Interviewer: How does an antibody grip a helical surface where small nonpolar patches lie among charged and polar side chains that water already solvates well? That is the problem posed by this site on a phage terminase small subunit from Hyphomicrobiales.

The target sequence is: MSAQDQPIQDLLQRRLALVGTISALTARTHKLIQENSGAEMEILRLKLALGRSPADRELLRALEEAEDQAETIRSNQDDCIAEIEAAETALMEIDRLIEGAKGEQS

The starting Fv is: VH: EVQLVQSGAEVKKPGASVKVSCKASGYTVDVGSIHWVRQAPGQGLEWIGYISPSTGRITYRRKFQGRVTMTADTSTSTVYMELSSLRSEDTAVYYCARNDPYNPTHDFHYWGQGTLVTVSS VL: DVQVTQSPSSLSASVGDRVTITCRSSQSLYPKYLGNWLSWYLHKPGKAPQLLIYEASNRASGVPDRFSGSGSGTDFTLTISSLQPEDFATYYCQQNLKSPFTFGQGTKVEIK

Designer: Numbering runs sequentially along each chain. The structures, and every verdict on whether binding rises, falls or holds, are computed rather than measured.

Interviewer: In the first round, would you say VL Y33N pushes affinity up or down?

Designer: Neither direction, the prediction suggests. In CDR-L1, Tyr33 lies against target Glu35 and Gly38, whereas asparagine only grazes Glu35. A salt bridge from VL Lys32 to target Glu42 also goes, at no apparent cost. The start remains the working design.

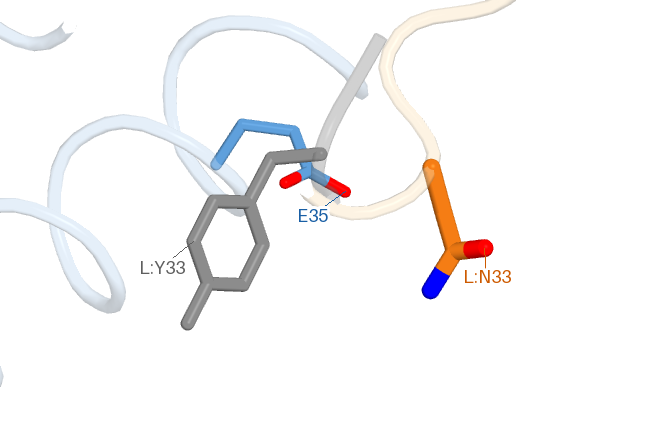
VL Y33N near target Glu35, with the old binder laid onto the new pose, the old side chain gray, the new orange and target residues blue. The close-ups each come from a single predicted structure, whose polar contacts are dashed; the discussion ignores those that don't recur across predictions.

Interviewer: Does VH H106N weaken binding?

Designer: No, it greatly strengthens predicted binding and enters the working design. His106 in CDR-H3 has no steady partner, but asparagine hydrogen-bonds to target Asn76. VL Trp37 and the VL Leu97 backbone also engage Asn76, so the smaller amide may let both chains settle around one target residue.

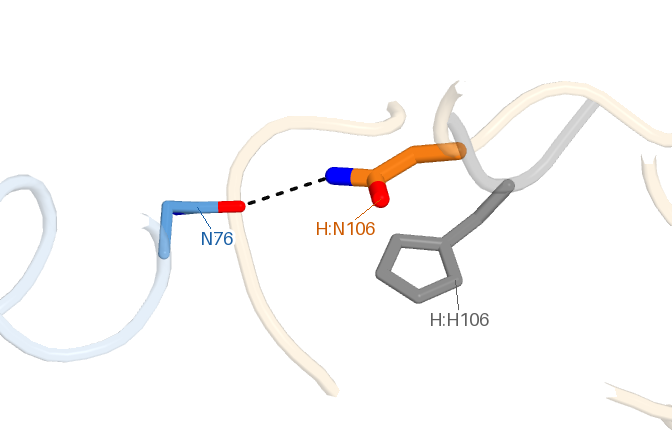
VH H106N beside target Asn76.

Interviewer: Is VL Y33T an upgrade over the working design?

Designer: No, it's a predicted downgrade. Tyr33 now rests on target Gln34 and Glu35, with a backbone hydrogen bond to the latter. Threonine adds bonds to target Lys31 and Glu35, but VL Leu34 loses its hold on Glu35, and VH Asn106 its bond to target Asn76. The local gains apparently don't repay those losses.

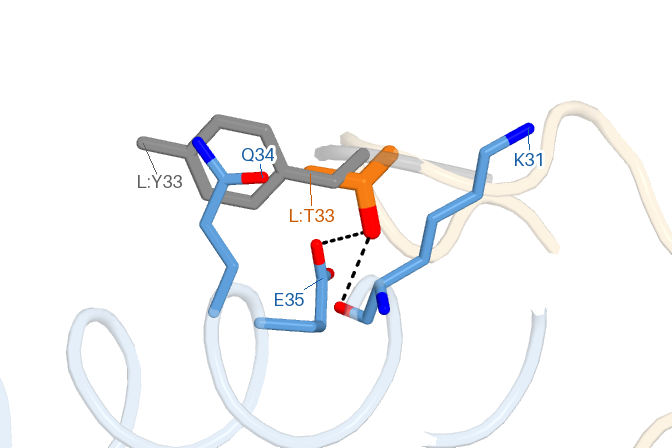
VL Y33T with target Lys31, Gln34 and Glu35.

Interviewer: Imagine the working design with only VH G32Y changed. How would its affinity compare?

Designer: Far lower, as modelled. The backbone of Gly32 in CDR-H1 hydrogen-bonds to target Glu83. The tyrosine variant has no reliable binding arrangement, so I can only infer that this close approach leaves no room for a ring.

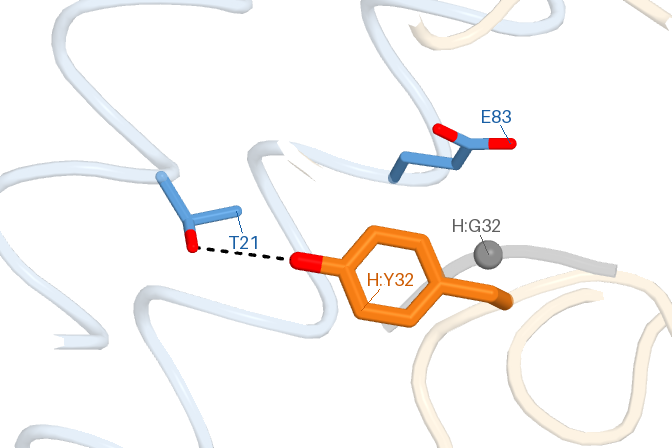
VH G32Y with target Thr21 and Glu83.

Interviewer: Briefly: VH R57H and binding?

Designer: It's predicted to impair it severely. Arg57 in CDR-H2 forms a salt bridge with target Asp79 and touches Ala82. Histidine is shorter and mostly neutral, so it probably can't replace that pairing, though the variant's placement is too uncertain to tell.

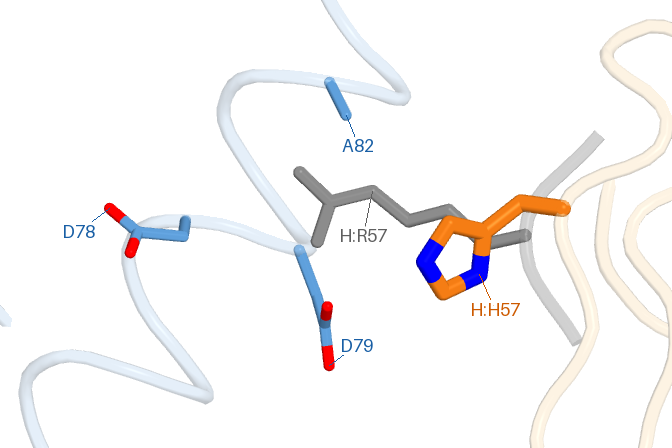
VH R57H laid onto the earlier design's pose, with target Asp78, Asp79 and Ala82.

Interviewer: What's your view of VL Y33H: affinity up or down?

Designer: Neither, by the computation, so tyrosine stays. Histidine merely brushes target Glu35, giving up the tyrosine's closer contact with Gln34 and Glu35. That suggests this packing contributes little.

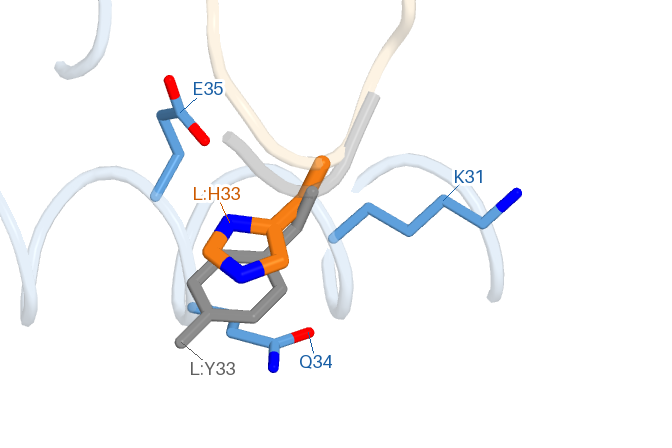
VL Y33H with target Lys31, Gln34 and Glu35.

Interviewer: Does VH T105V weaken binding?

Designer: Yes, the predicted loss is large. Both side chains sit against target Arg28 from CDR-H3, but valine has a methyl in place of the hydroxyl. VH Asn106 loses its bond to target Asn76, and VL Trp37 leaves target Leu32. Perhaps the hydroxyl helps hold the loop in shape.

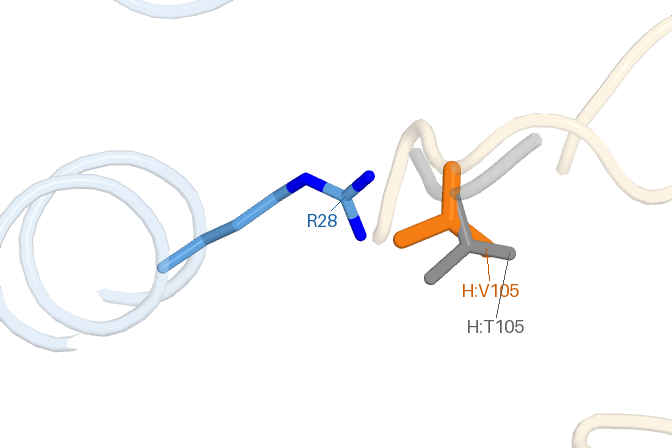
VH T105V beside target Arg28.

Interviewer: Is VH R57Y an upgrade for binding?

Designer: No, it's a steep downgrade in the prediction, with no trustworthy bound structure to inspect. Tyrosine offers bulk and a hydroxyl, but no salt bridge to target Asp79. Taken with histidine, it suggests that arginine's charge and reach matter.

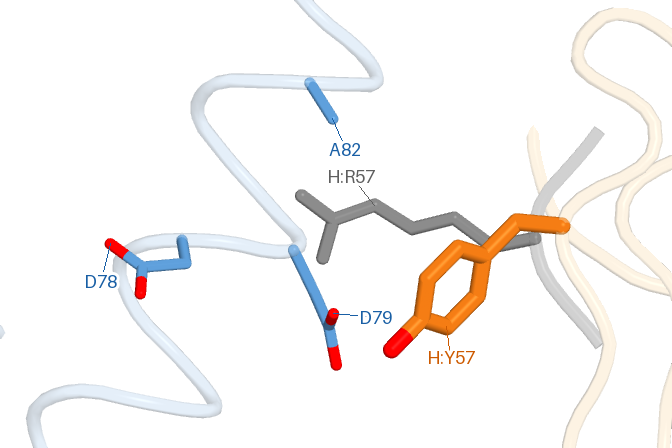
VH R57Y laid onto the earlier design's pose, with target Asp78, Asp79 and Ala82.

Interviewer: Suppose the only difference is VH S54L. How does affinity compare?

Designer: Predicted affinity is higher, and the mutation is carried forward. Ser54 in CDR-H2 hydrogen-bonds to target Glu83; leucine instead covers Ala86, while VH Thr28 gains a bond to target Thr21. Glu83 has other partners, so burying a small nonpolar patch is plausibly worth more than the serine's bond.

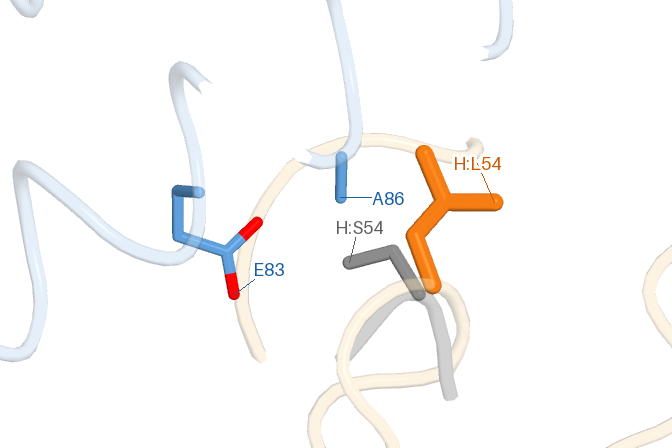
VH S54L with target Glu83 and Ala86.

Interviewer: In short, VH Y102I and binding?

Designer: It sharply impairs modelled binding. Tyr102 in CDR-H3 lies over target Gly20, where the lack of a side chain likely accommodates a flat ring. Branched isoleucine only skims target Thr21 and Ala24, and VH Pro104 loses contacts with target Ala24 and Arg28. New contacts elsewhere don't appear to compensate.

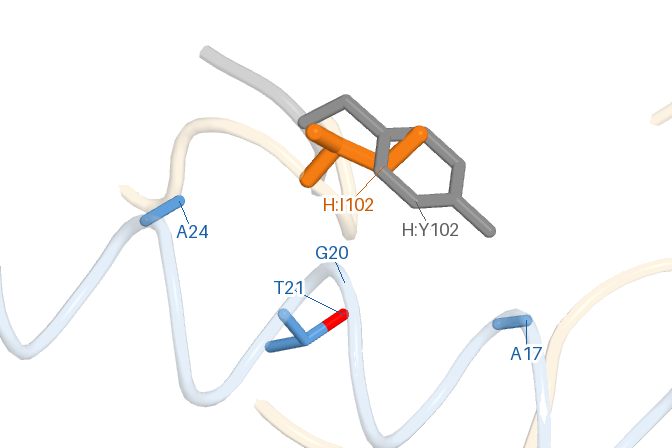
VH Y102I with target Ala17, Gly20, Thr21 and Ala24.

Interviewer: Which way do you think VH S52T pushes affinity?

Designer: Down, according to the prediction. Ser52 in CDR-H2 hydrogen-bonds to target Glu83, whereas threonine just leans on it. VH Tyr27 and Thr28 also lose target contacts. The hydroxyl survives, but the added methyl may turn it away and nudge the neighbouring loop.

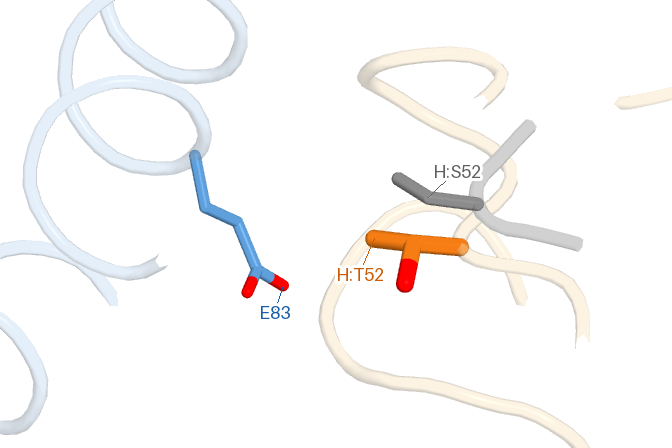
VH S52T beside target Glu83.

Interviewer: Does VL Y33D weaken binding?

Designer: Yes, it's expected to. Where tyrosine rests against target Glu35, aspartate brings one negative charge close to another. Repulsion is a likely cause, and backbone hydrogen bonds from VL Leu34 to target Glu35 and VL Leu97 to target Asn76 also disappear.

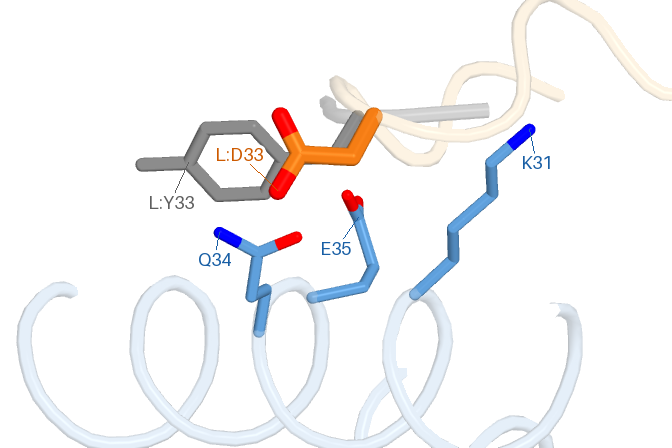
VL Y33D with target Lys31, Gln34 and Glu35.

Interviewer: Is this round's mutation, VL K98Q, an upgrade?

Designer: No, it's a major downgrade in computed binding. Lys98 in CDR-L3 makes a salt bridge with target Asp68 and lies along Thr72. Glutamine hydrogen-bonds to Thr72 but has no charge to offer Asp68, and VH Asn106 again loses its bond to target Asn76. A neutral polar contact seems a poor substitute here.

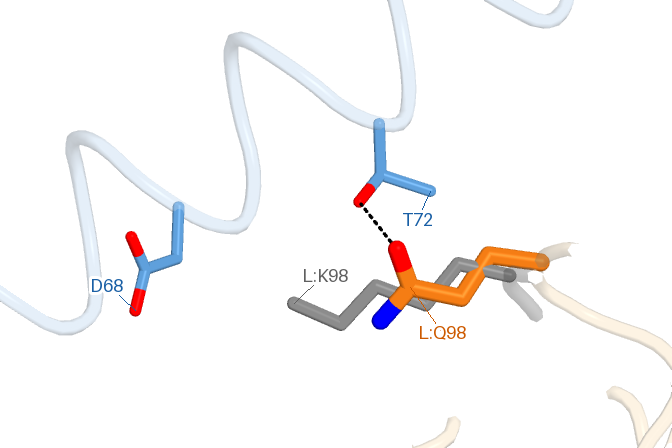
VL K98Q with target Asp68 and Thr72.

Interviewer: Picture a version differing only by VH G32P. Where would its affinity stand?

Designer: Much lower, by prediction. Proline touches target Glu83 but lacks the backbone NH that glycine can donate to it, and VH Thr28 and Val31 lose contacts with target Thr21. With the tyrosine result, this suggests the position needs both minimal bulk and an available NH.

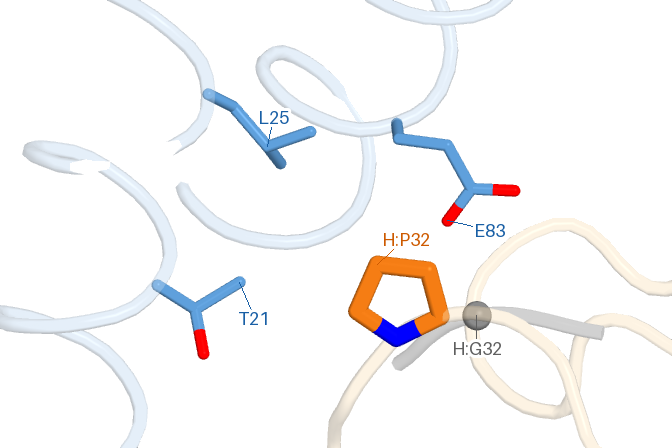
VH G32P with target Thr21, Leu25 and Glu83.

Interviewer: Briefly, what does VH N106T do to binding?

Designer: It impairs it greatly in the model. Asparagine's bond to target Asn76 is gone, and threonine finds no lasting partner, probably because its polar group doesn't reach as far. VL Pro31 and Lys32 also lose contacts with target Glu35.

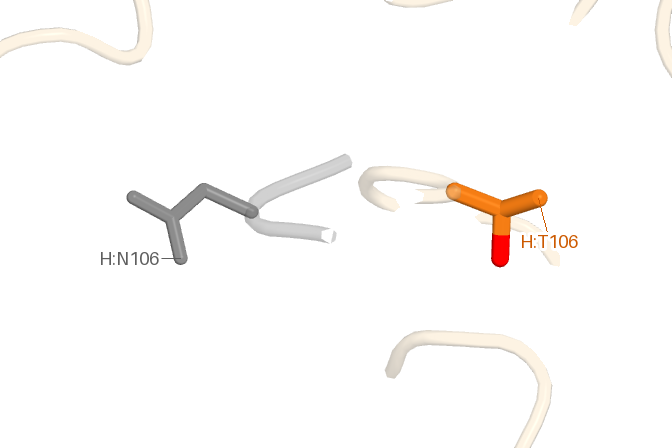
VH N106T, with the old binder laid onto the new pose and no target residue close enough to draw.

Interviewer: I'd welcome your opinion on VL P31L. Up or down?

Designer: Up, as predicted, so it joins the working design. Pro31 in CDR-L1 touches target Glu35; leucine keeps that contact and extends to Gln69 and Ile73. Spanning two helical stretches and burying more nonpolar surface plausibly explains the gain. Other contacts shift too: VH Tyr27 gains a hydrogen bond to target Gln13, while VH Thr28 loses its bond to target Thr21.

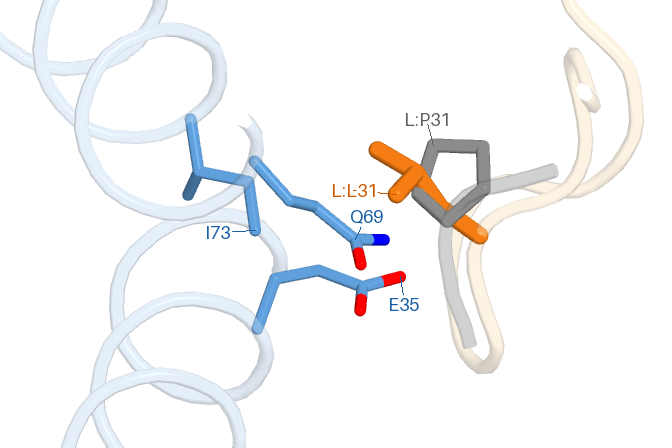
VL P31L with target Glu35, Gln69 and Ile73.

Interviewer: Does VL Y33F weaken binding?

Designer: No, predicted binding looks unaffected, and tyrosine is retained. Phenylalanine keeps the contacts with target Gln34 and Glu35, including the backbone hydrogen bond, so the hydroxyl appears dispensable.

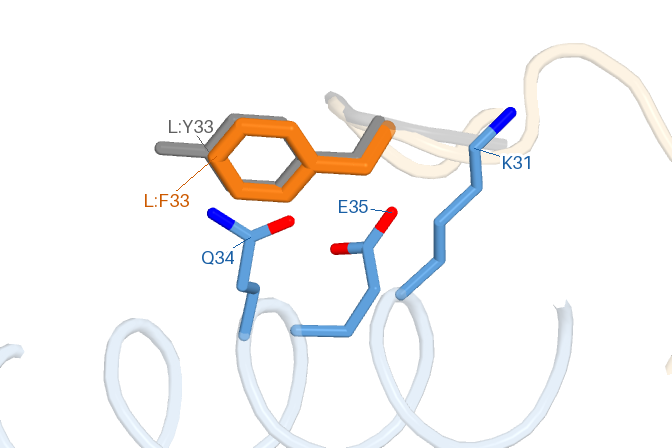
VL Y33F with target Lys31, Gln34 and Glu35.

Interviewer: Is VH N106F an upgrade over the working design?

Designer: No, it's a computed downgrade. Phenylalanine makes only glancing contact with target Asn76 and Asp79 and can't reproduce asparagine's hydrogen bond to Asn76. Histidine and threonine miss that bond too, which points to a need for the amide's particular geometry.

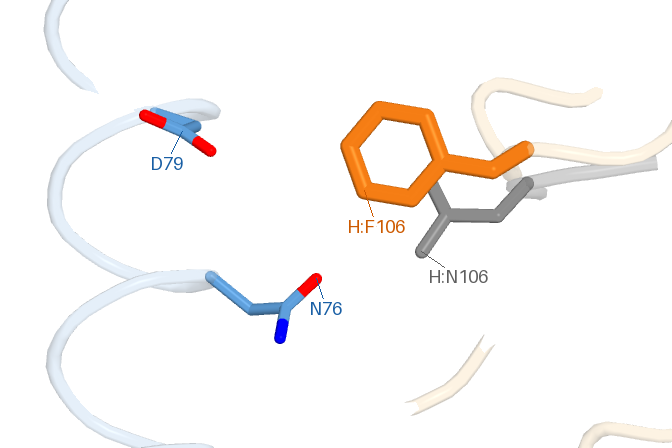
VH N106F with target Asn76 and Asp79.

Interviewer: Which design comes out best overall?

Designer: The one combining VH S54L/H106N with VL P31L. Its predicted binding is far better than the start's, and its interface is modelled with confidence.

Its sequence is: VH: EVQLVQSGAEVKKPGASVKVSCKASGYTVDVGSIHWVRQAPGQGLEWIGYISPLTGRITYRRKFQGRVTMTADTSTSTVYMELSSLRSEDTAVYYCARNDPYNPTNDFHYWGQGTLVTVSS VL: DVQVTQSPSSLSASVGDRVTITCRSSQSLYLKYLGNWLSWYLHKPGKAPQLLIYEASNRASGVPDRFSGSGSGTDFTLTISSLQPEDFATYYCQQNLKSPFTFGQGTKVEIK

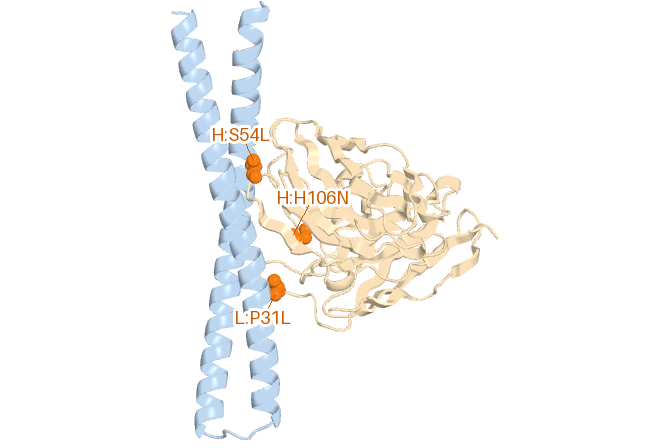
The whole final complex, with the target pale blue, the binder pale orange and the side chains from VH S54L/H106N and VL P31L as orange spheres.

Interviewer: So what does this target want from a binder?

Designer: The predictions favor precisely placed polar partners. VH Asn106 meets target Asn76, VH Ser52 and the Gly32 backbone meet target Glu83, and positive charges at VH Arg57 and VL Lys98 pair with target Asp79 and Asp68. They also favor nonpolar cover: VH Leu54 on target Ala86, VL Leu31 reaching target Ile73, and the VH Tyr102 ring over target Gly20.

VL position 33 is more forgiving, with asparagine, histidine and phenylalanine each comparable to tyrosine in its round, though threonine and aspartate fare worse. The predictions argue against placing an acid beside target Glu35, removing either of those positive charges, or crowding VH Gly32. They also warn against assuming that similar side chains are interchangeable, since even VH S52T and VH T105V lower modelled binding.